# Side-chain changes in a minibinder against a phosphotransferase

The target was a phosphotransferase: MSIETDLASLIPHAGRMCLLDAVLAWDATTLHARSSSHALPDHPLRTAAGLHAVHLAEYGAQAMAVHGALRDRAQGITGVKPGRLVSLRDVLLAVEFVDPLAGSVDVHAECLYADDVGAQYAFRVEQGGRLLASGRAAVIHPSQPTAG

The starting binder was: LRKLDIFFSDIDSDEPKSYEEVASKFIENNEDELKGLSPDEVRSIIQLVLVALSYHFSLYITRR

The two are predicted to dock like this:
């Protein structure tokens, strides 16, 4: 499995909002991504108090979007499939703020269900082997997306 | 340790939205989940909601 580092081409997020650095491994139902973006002083989601751990759910959402794009590409489907996050459930935040000095974060996504209209994933985010956040995300895929 | 459920369904419009409009609707729909959180924590969650909506709509976020 090749390391995938051009994640901006797989999802609609751009610039500093493309939060993941690389996909280290993936298969039909799972993805493991890594990022150091949480350490950036100009992180778009950072406040004066720091980067709140709730934003690790966005890392999870991007990991599920990347997984869907890689799965589609392997099946010969092209283009970016837009999605709408409709819920986050069972979100557990084990820290209040992400420590910028404790190394990269590892984001794991597992597809629990997917079809043409939507998907549900479990995610977890770890740093140095310590769980920082976990939860389940549900997304819908509009049947006729309109790019601006 | 913080445990949350967050629902976005009542704020998924195609129209551009201000932070204030999204914040008001989100707070109304999630009052129990936001209870006991600091103003900075609530602001961070609302920011997450605005980012999540932009994935679907090219929605601009007025505070971003």
């Amino acid at each position: 499995m090749s390391i995938e580092t051009d994640l901006a081409s797989l999802i609609p997020h751009a610039g500093r909002m493309c939060l993941l650095d690389a996909v280290l491994a993936w298969d039909a139902t799972t993805l493991h991504a890594r990022s150091s973006s949480h350490a950036l002083p100009d992180h778009p989601l950072r406040t004066a108090a720091g980067l709140h751990a709730v934003h690790l759910a966005e890392y999870g959402a991007q990991a599920m979007a990347v997984h869907g794009a890689l799965r589609d590409r392997a099946q010969g489907i092209t283009g970016v499939k837009p999605g709408r996050l409709v819920s986050l459930r069972d979100v557990l935040l084990a820290v209040e703020f992400v420590d910028p000095l404790a190394g990269s974060v590892d984001v794991h996504a597992e597809c629990l269900y997917a079809d043409d209209v939507g998907a549900q994933y479990a995610f977890r985010v770890e740093q140095g082997g310590r769980l920082l956040a976990s939860g389940r995300a549900a997304v819908i895929h509009p049947s006729q997306p309109t790019a601006g | 340790l913080r445990k949350l459920d967050i629902f976005f369904s009542d704020i998924d419009s195609d129209e551009p939205k201000s932070y204030e409009e999204v914040a008001s609707k989100f707070i109304e729909n999630n009052e129990d989940e936001l209870k006991g959180l600091s103003p900075d924590e609530v602001r961070s969650i609302i920011q997450l909601v605005l980012v999540a909506l932009s994935y679907h709509f090219s929605l601009y976020i007025t505070r971003r």

All structures and outcomes here were computed, and none was confirmed by experiment.

## Round 1: p.Asp12Glu, p.Ile45Ala and p.Tyr55Asn

Binder Asp12 lay in a loop, and Ile45 and Tyr55 in the second helix. Their partners were unknown, because the starting design could not be placed reliably on the target. The variant scored below the start and was dropped. Its position was also uncertain, so contacts offered no explanation.

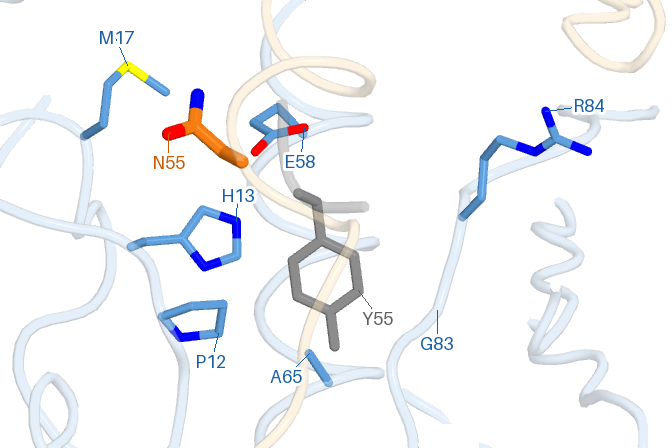
The p.Tyr55Asn site with target His13, Met17 and Glu58, showing the old side chain in gray, the new in orange and target residues in blue. In every panel, a dashed line is a polar contact in that particular model; the text goes by what most predictions agree on, which may be fewer bonds.

## Round 2: p.Asp14Glu and p.Ala52Gly

Neither loop residue Asp14 nor helical Ala52 had dependable contacts. Predicted affinity stayed about level, and the start remained the running best. Lengthening an acid and removing a methyl group left the docking unresolved.

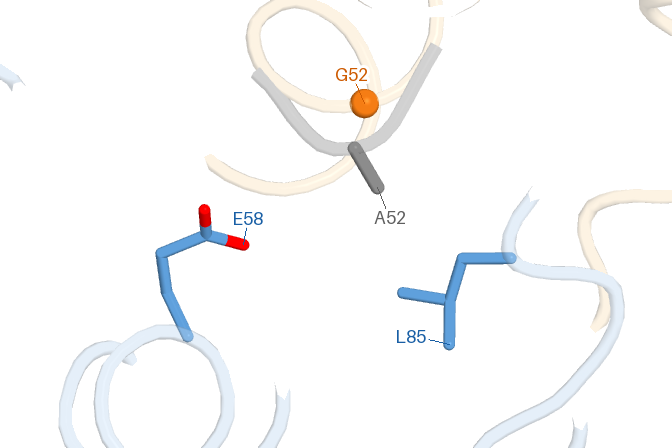
The p.Ala52Gly site with target Glu58 and Leu85.

## Round 3: p.Ile6Val, p.Glu41Asp and p.Gln47Arg

Ile6 in the binder's strand and Glu41 and Gln47 in its second helix likewise had no established partners. Predicted affinity fell, and the changes were discarded. With the complex still ill defined, the cause could not be traced.

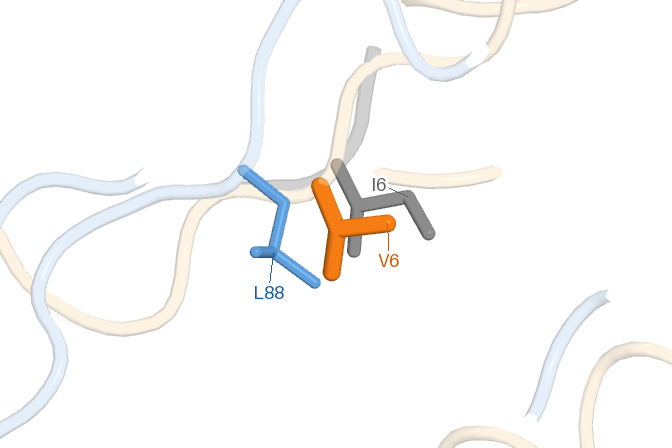
The p.Ile6Val site with target Leu88.

## Round 4: p.Lys3Gln

This change removed a positive charge from the strand, where Lys3 had no known partner. The variant scored level with the start and was not kept. Gln3 grazed target Val91, apparently too lightly to matter.

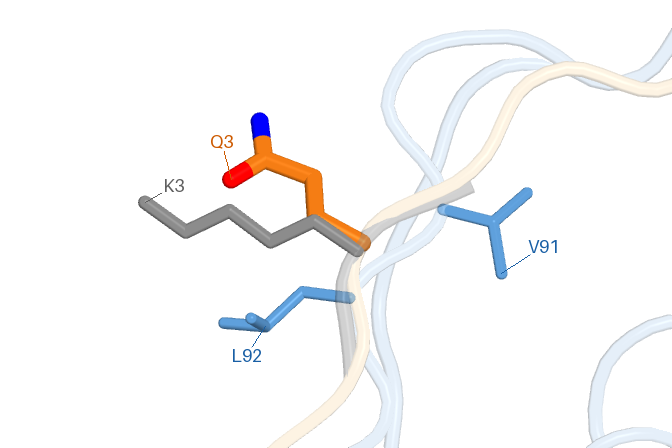
The p.Lys3Gln site with target Val91 and Leu92.

## Round 5: p.Asp40Ile, p.Ala52Leu and p.Phe57Asn

All three positions belonged to the second helix and lacked reliable contacts. Predicted affinity was far higher, and this design became the running best.

Leu52 now rested against target Glu58 and Leu85. Asn57 lay against target Arg84 and Leu85, hydrogen bonding through its own backbone to the former and reaching the backbone of the latter. Ile40 only brushed target Ala49, His52 and Phe97. Added nonpolar packing beside hydrogen bonds plausibly anchored the helix, though no single change could take the credit.

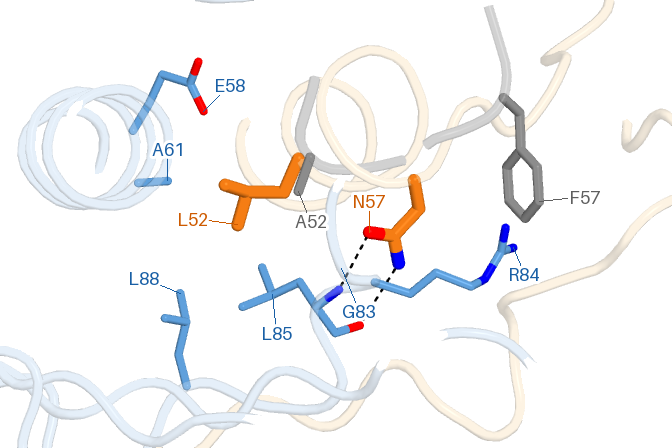
The p.Ala52Leu and p.Phe57Asn sites with target Glu58, Arg84 and Leu85.

## Round 6: p.Leu4Arg and p.Asp5Val

Binder Leu4 paired its backbone with target Asp90 and Val91. Asp5 leaned on target Arg89 and hydrogen bonded to the backbone of Asp90, despite their like charges. The variant scored below the running best and was set aside.

The binder shifted, both new residues made only glancing contact, and Phe8 lost its backbone pairing with target Val86. Disturbed strand pairing probably outweighed any relief of charge repulsion.

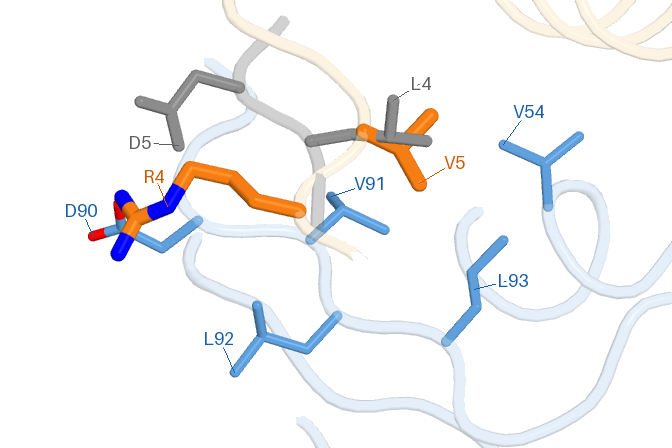
The p.Leu4Arg and p.Asp5Val sites with target Asp90, Val91 and Leu93, with the old binder laid onto the new pose.

## Round 7: p.Leu52Tyr

Binder Leu52 sat against target Glu58 and Leu85. With tyrosine there, predicted affinity was far lower, so leucine stayed. The binder no longer docked convincingly, suggesting that the rigid ring was too bulky for this space.

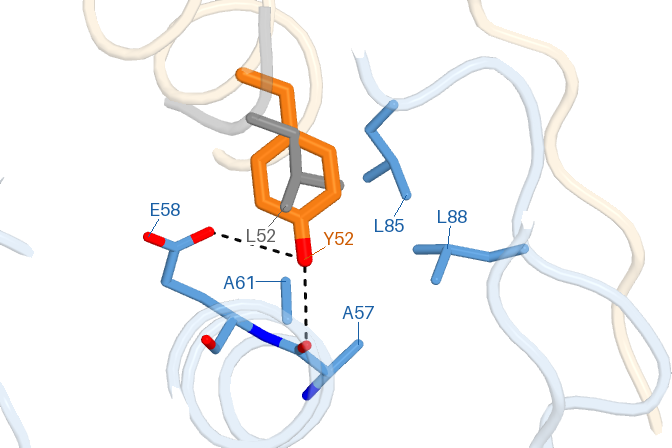
The p.Leu52Tyr site with target Glu58, Ala61 and Leu85.

## Round 8: p.Asp5Phe and p.Ser44Leu

Binder Asp5 engaged target Arg89 and Asp90, while helical Ser44 touched target His52. The pair scored far below the running best and was dropped. No trustworthy placement remained. Both changes put larger, oily groups beside polar target residues, and either could have been responsible.

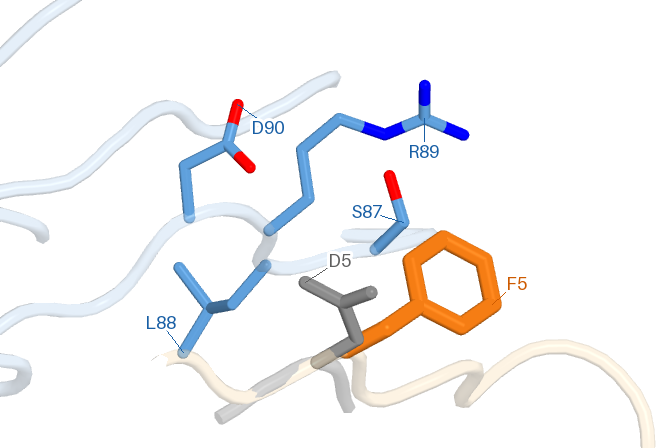
The p.Asp5Phe site with target Arg89 and Asp90.

## Round 9: p.Leu1Met and p.Asn57Gly

The binder's terminal Leu1 lay on target Leu92 and Ala94, and Asn57 hydrogen bonded with target Arg84 and Leu85. Predicted affinity came out lower, and neither change was kept.

Met1 retained leucine's contacts, but Gly57 lost the hydrogen bonds, and the salt bridge from binder Asp12 to target Arg84 disappeared. Glycine, flexible and lacking a side chain, was the likelier cause.

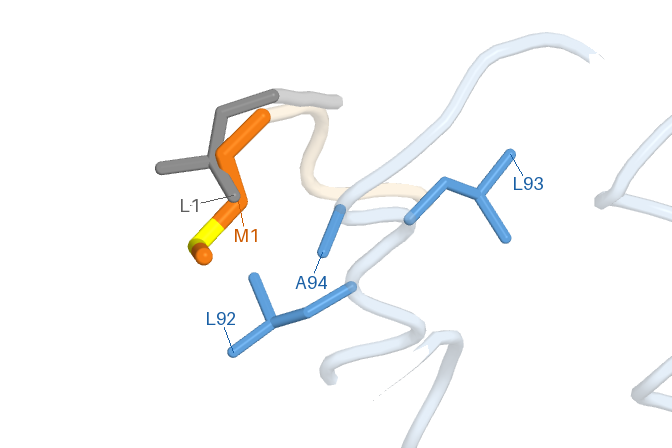
The p.Leu1Met site with target Leu92 and Ala94.

## Round 10: p.Glu41Val and p.Leu52Lys

Binder Glu41 skimmed target His52, and Leu52 nestled against target Glu58 and Leu85. This variant scored below the running best, which stood.

Val41 remained marginal, while Lys52 kept leucine's partners and formed a salt bridge to target Glu58. The helix gained other contacts, but binder Arg2 lost its pairing with target Leu93, and Asp12 its bridge to target Arg84. Those losses, or the cost of partly burying a charge, may have outweighed the gains.

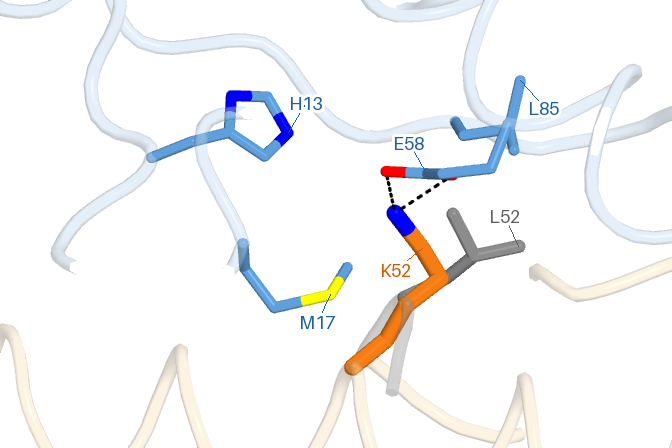
The p.Leu52Lys site with target Glu58 and Leu85, with the old binder laid onto the new pose.

## Round 11: p.Val51Thr and p.Tyr60Ile

Helical Val51 touched target Glu58, whereas Tyr60, in a binder loop, had no consistent partner. Predicted affinity rose, and both changes entered the running best.

Thr51 kept the same contact, and Ile60 also lacked a partner. A hydroxyl may suit an acidic neighbour better than a methyl does, but the contacts did not explain the gain.

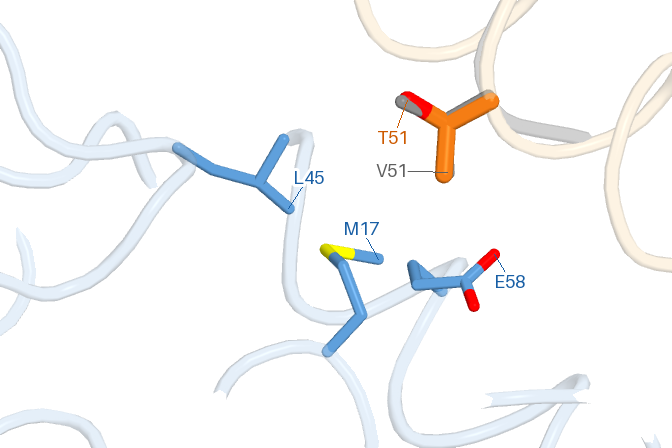
The p.Val51Thr site with target Met17, Leu45 and Glu58.

## Round 12: p.Leu4Phe

Binder Leu4 held target Val91 through backbone hydrogen bonding. The phenylalanine variant scored above the running best and replaced it.

Phe4 preserved that pairing and laid its ring against target Val54, Val91 and Leu93, probably covering a hydrophobic patch that leucine had underused. Binder Ser9 also paired with target Val86, and His56 reached target Leu85, although Arg2 and Leu48 lost some packing.

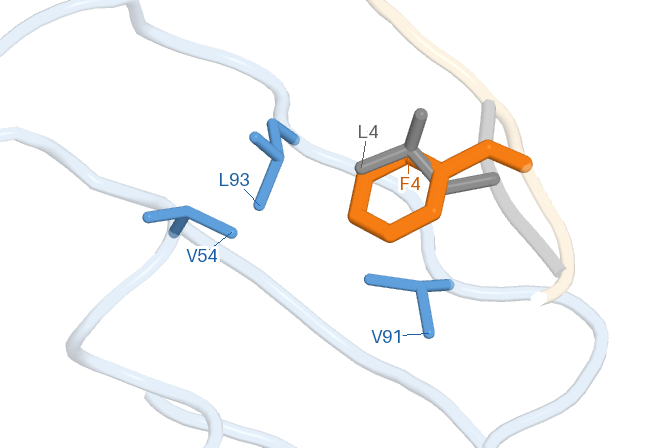
The p.Leu4Phe site with target Val54, Val91 and Leu93.

## Round 13: p.Phe8Ala and p.His56Gln

Binder Phe8, just past the strand, covered target Leu85 through Leu88 and paired with the Val86 backbone. Helical His56 hydrogen bonded to target His13 and Glu58 and touched Ala61, Gln62 and Leu85.

Predicted affinity dropped steeply, so both originals stayed. The binding arrangement became uncertain, presumably because well-connected rings were removed, though their separate contributions were unknown.

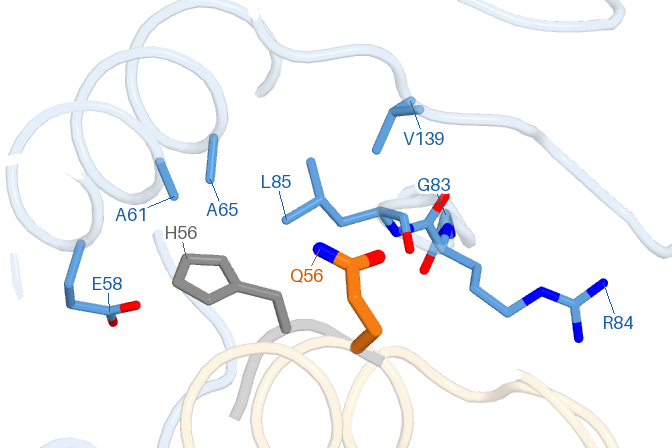
The p.His56Gln site with target Glu58, Ala61 and Leu85.

## Round 14: p.Phe4Val, p.Phe7Gln and p.Ser9Leu

Binder Phe4 covered the patch around target Val91, Phe7 lay across target Ser87 and Arg89, and Ser9 paired with target Val86. The variant scored far below the running best and was discarded.

Val4 kept its backbone bonding but lost the packing, Gln7 merely brushed target Val86, and Leu9 touched it without pairing. A new salt bridge between binder Lys3 and target Asp90 did not compensate, suggesting that the strand needed its aromatic cover.

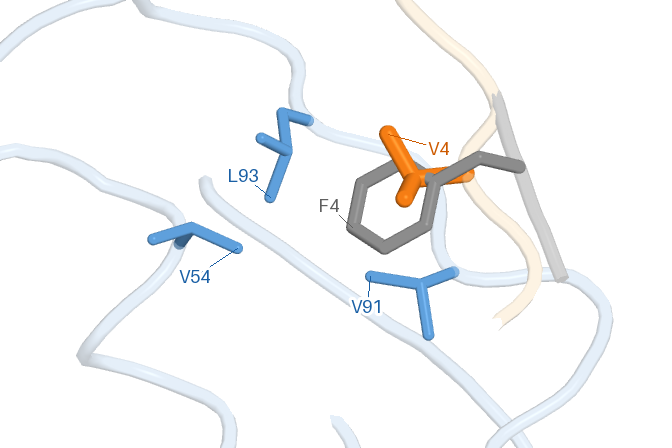
The p.Phe4Val site with target Val54, Val91 and Leu93.

## Round 15: p.Leu34Phe

Leu34, in the binder's first helix, had no lasting contact with the target. Phenylalanine gave a much lower predicted affinity and was not adopted.

Phe34 made no lasting contact either, yet binder Lys3, Phe8 and Ser9 each lost an interaction with the target. The larger ring may have disturbed the binder's own fold and displaced its strand.

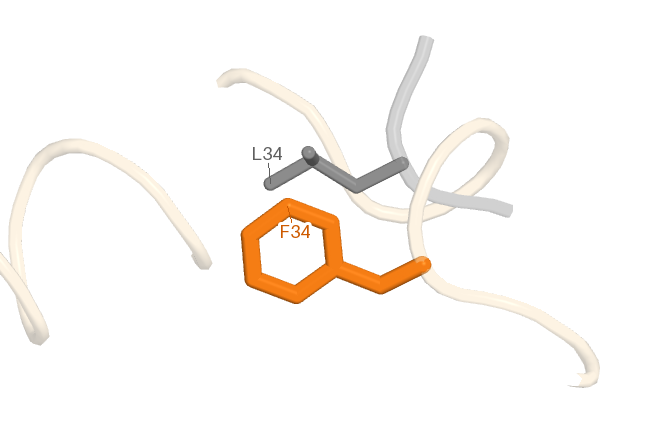
The p.Leu34Phe site, with no target residue close enough to draw.

## Round 16: p.Asp5Gly, p.Gln47Leu and p.His56Phe

Binder Asp5 met target Arg89 and Asp90, Gln47 rested on target His55, and His56 bonded to target His13 and Glu58. Together the changes scored far below the running best and were dropped.

The complex lost its defined arrangement. Glycine can destabilize a strand, and phenylalanine cannot supply histidine's side-chain hydrogen bonds, so both were plausible causes.

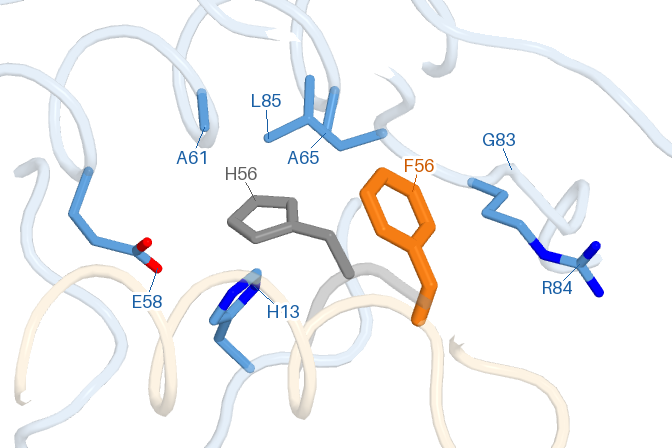
The p.His56Phe site with target His13, Glu58 and Leu85.

## Round 17: p.Glu41Asp and p.Ser44Glu

Early in the second helix, Glu41 grazed target His52 and Ser44 lay against it. Predicted affinity was higher, making this the new running best.

Asp41 hydrogen bonded to target His52, despite approaching the like-charged Glu96. Glu44 still touched that histidine and also bonded to target His55. Carboxylates accept hydrogen bonds well, which probably suited these histidines. The p.Glu41Asp change had also appeared in round 3, but with different companions and before the binder was reliably docked.

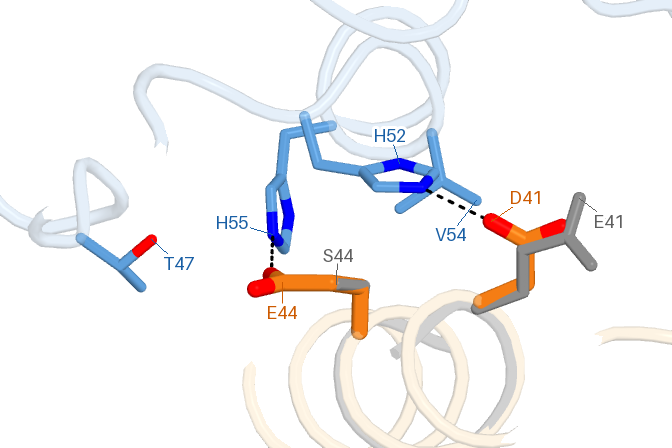
The p.Ser44Glu and p.Glu41Asp sites with target His52 and His55.

## Round 18: p.Asp14Ser and p.Gln47Leu

Binder Asp14 formed a salt bridge with target Arg84, and Gln47 touched target His55. Predicted affinity hardly moved, and the running best was retained.

Leu47 added contact with target Leu45, while Ser14 disengaged and binder Asp12 also lost its bridge to Arg84. The effects may have cancelled, or each may have been small. Leu47 thus seemed an unlikely main cause of the drop in round 16.

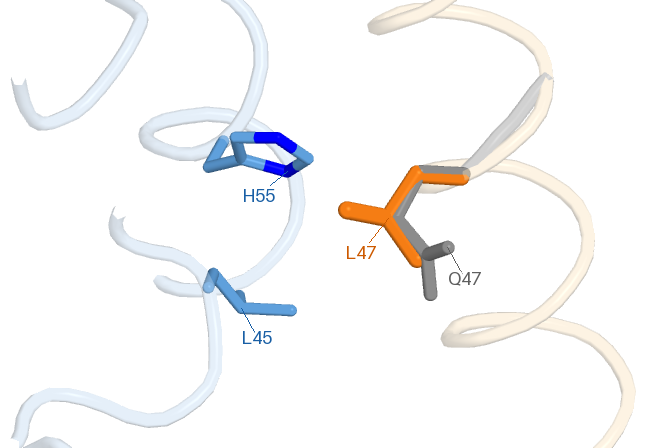
The p.Gln47Leu site with target Leu45 and His55.

## Round 19: p.Lys3Arg and p.Tyr55Asn

Binder Lys3 lay beside target Asp90, and Tyr55 against target His13 and Met17. The variant scored about even with the running best and was not carried forward.

Arg3 formed a salt bridge with target Asp90 and touched Leu92. Asn55 kept target His13 but exchanged Met17 packing for a hydrogen bond to Glu58. The polar gains may simply have balanced the lost ring.

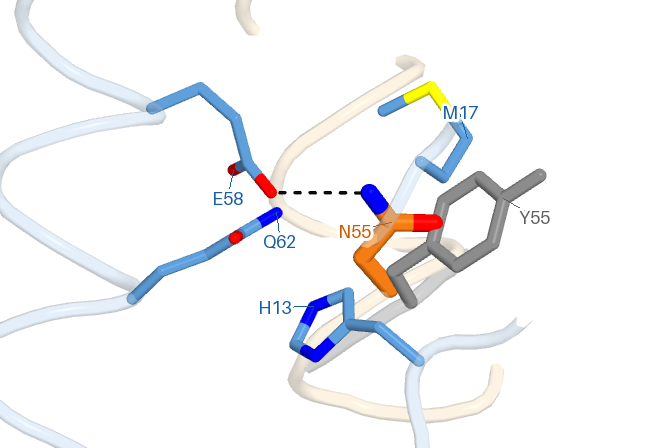
The p.Tyr55Asn site with target His13, Met17 and Glu58.

## The final design

The overall best came from round 17 and combined the changes of rounds 5, 11, 12 and 17. It scored far above the start, with a confidently predicted interface.

Its sequence was: LRKFDIFFSDIDSDEPKSYEEVASKFIENNEDELKGLSPIDVREIIQLVLTLLSYHNSLIITRR

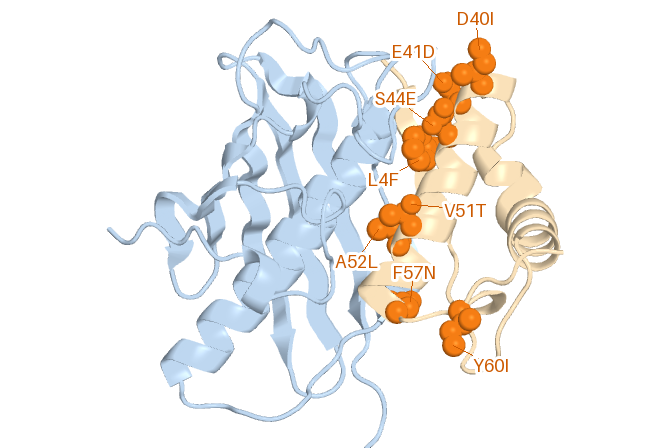
The final complex, with the target in pale blue, the binder in pale orange and side chains that differ from the start as orange spheres.

## What this target wants from a binder

The predictions favored a binder strand paired along target Val86 to Leu93, with phenylalanine at position 4 covering target Val54, Val91 and Leu93. That preference was isolated by a single change. Support for keeping binder Asp5, Phe7 and Phe8 came from combined changes.

On the second helix, they favored leucine at 52 against target Glu58 and Leu85, histidine at 56 bonding to target His13 and Glu58, and asparagine at 57 beside target Arg84 and Leu85. Acids at 41 and 44 suited target His52 and His55 when introduced together. Binder positions 3, 14, 47 and 55 appeared more tolerant.

The predictions argued against an aromatic ring at binder position 52 or 34 and, less directly, against glycine at 5 or 57 or stripping the strand's rings. New salt bridges did not raise predicted affinity when packing or backbone pairing was lost alongside them.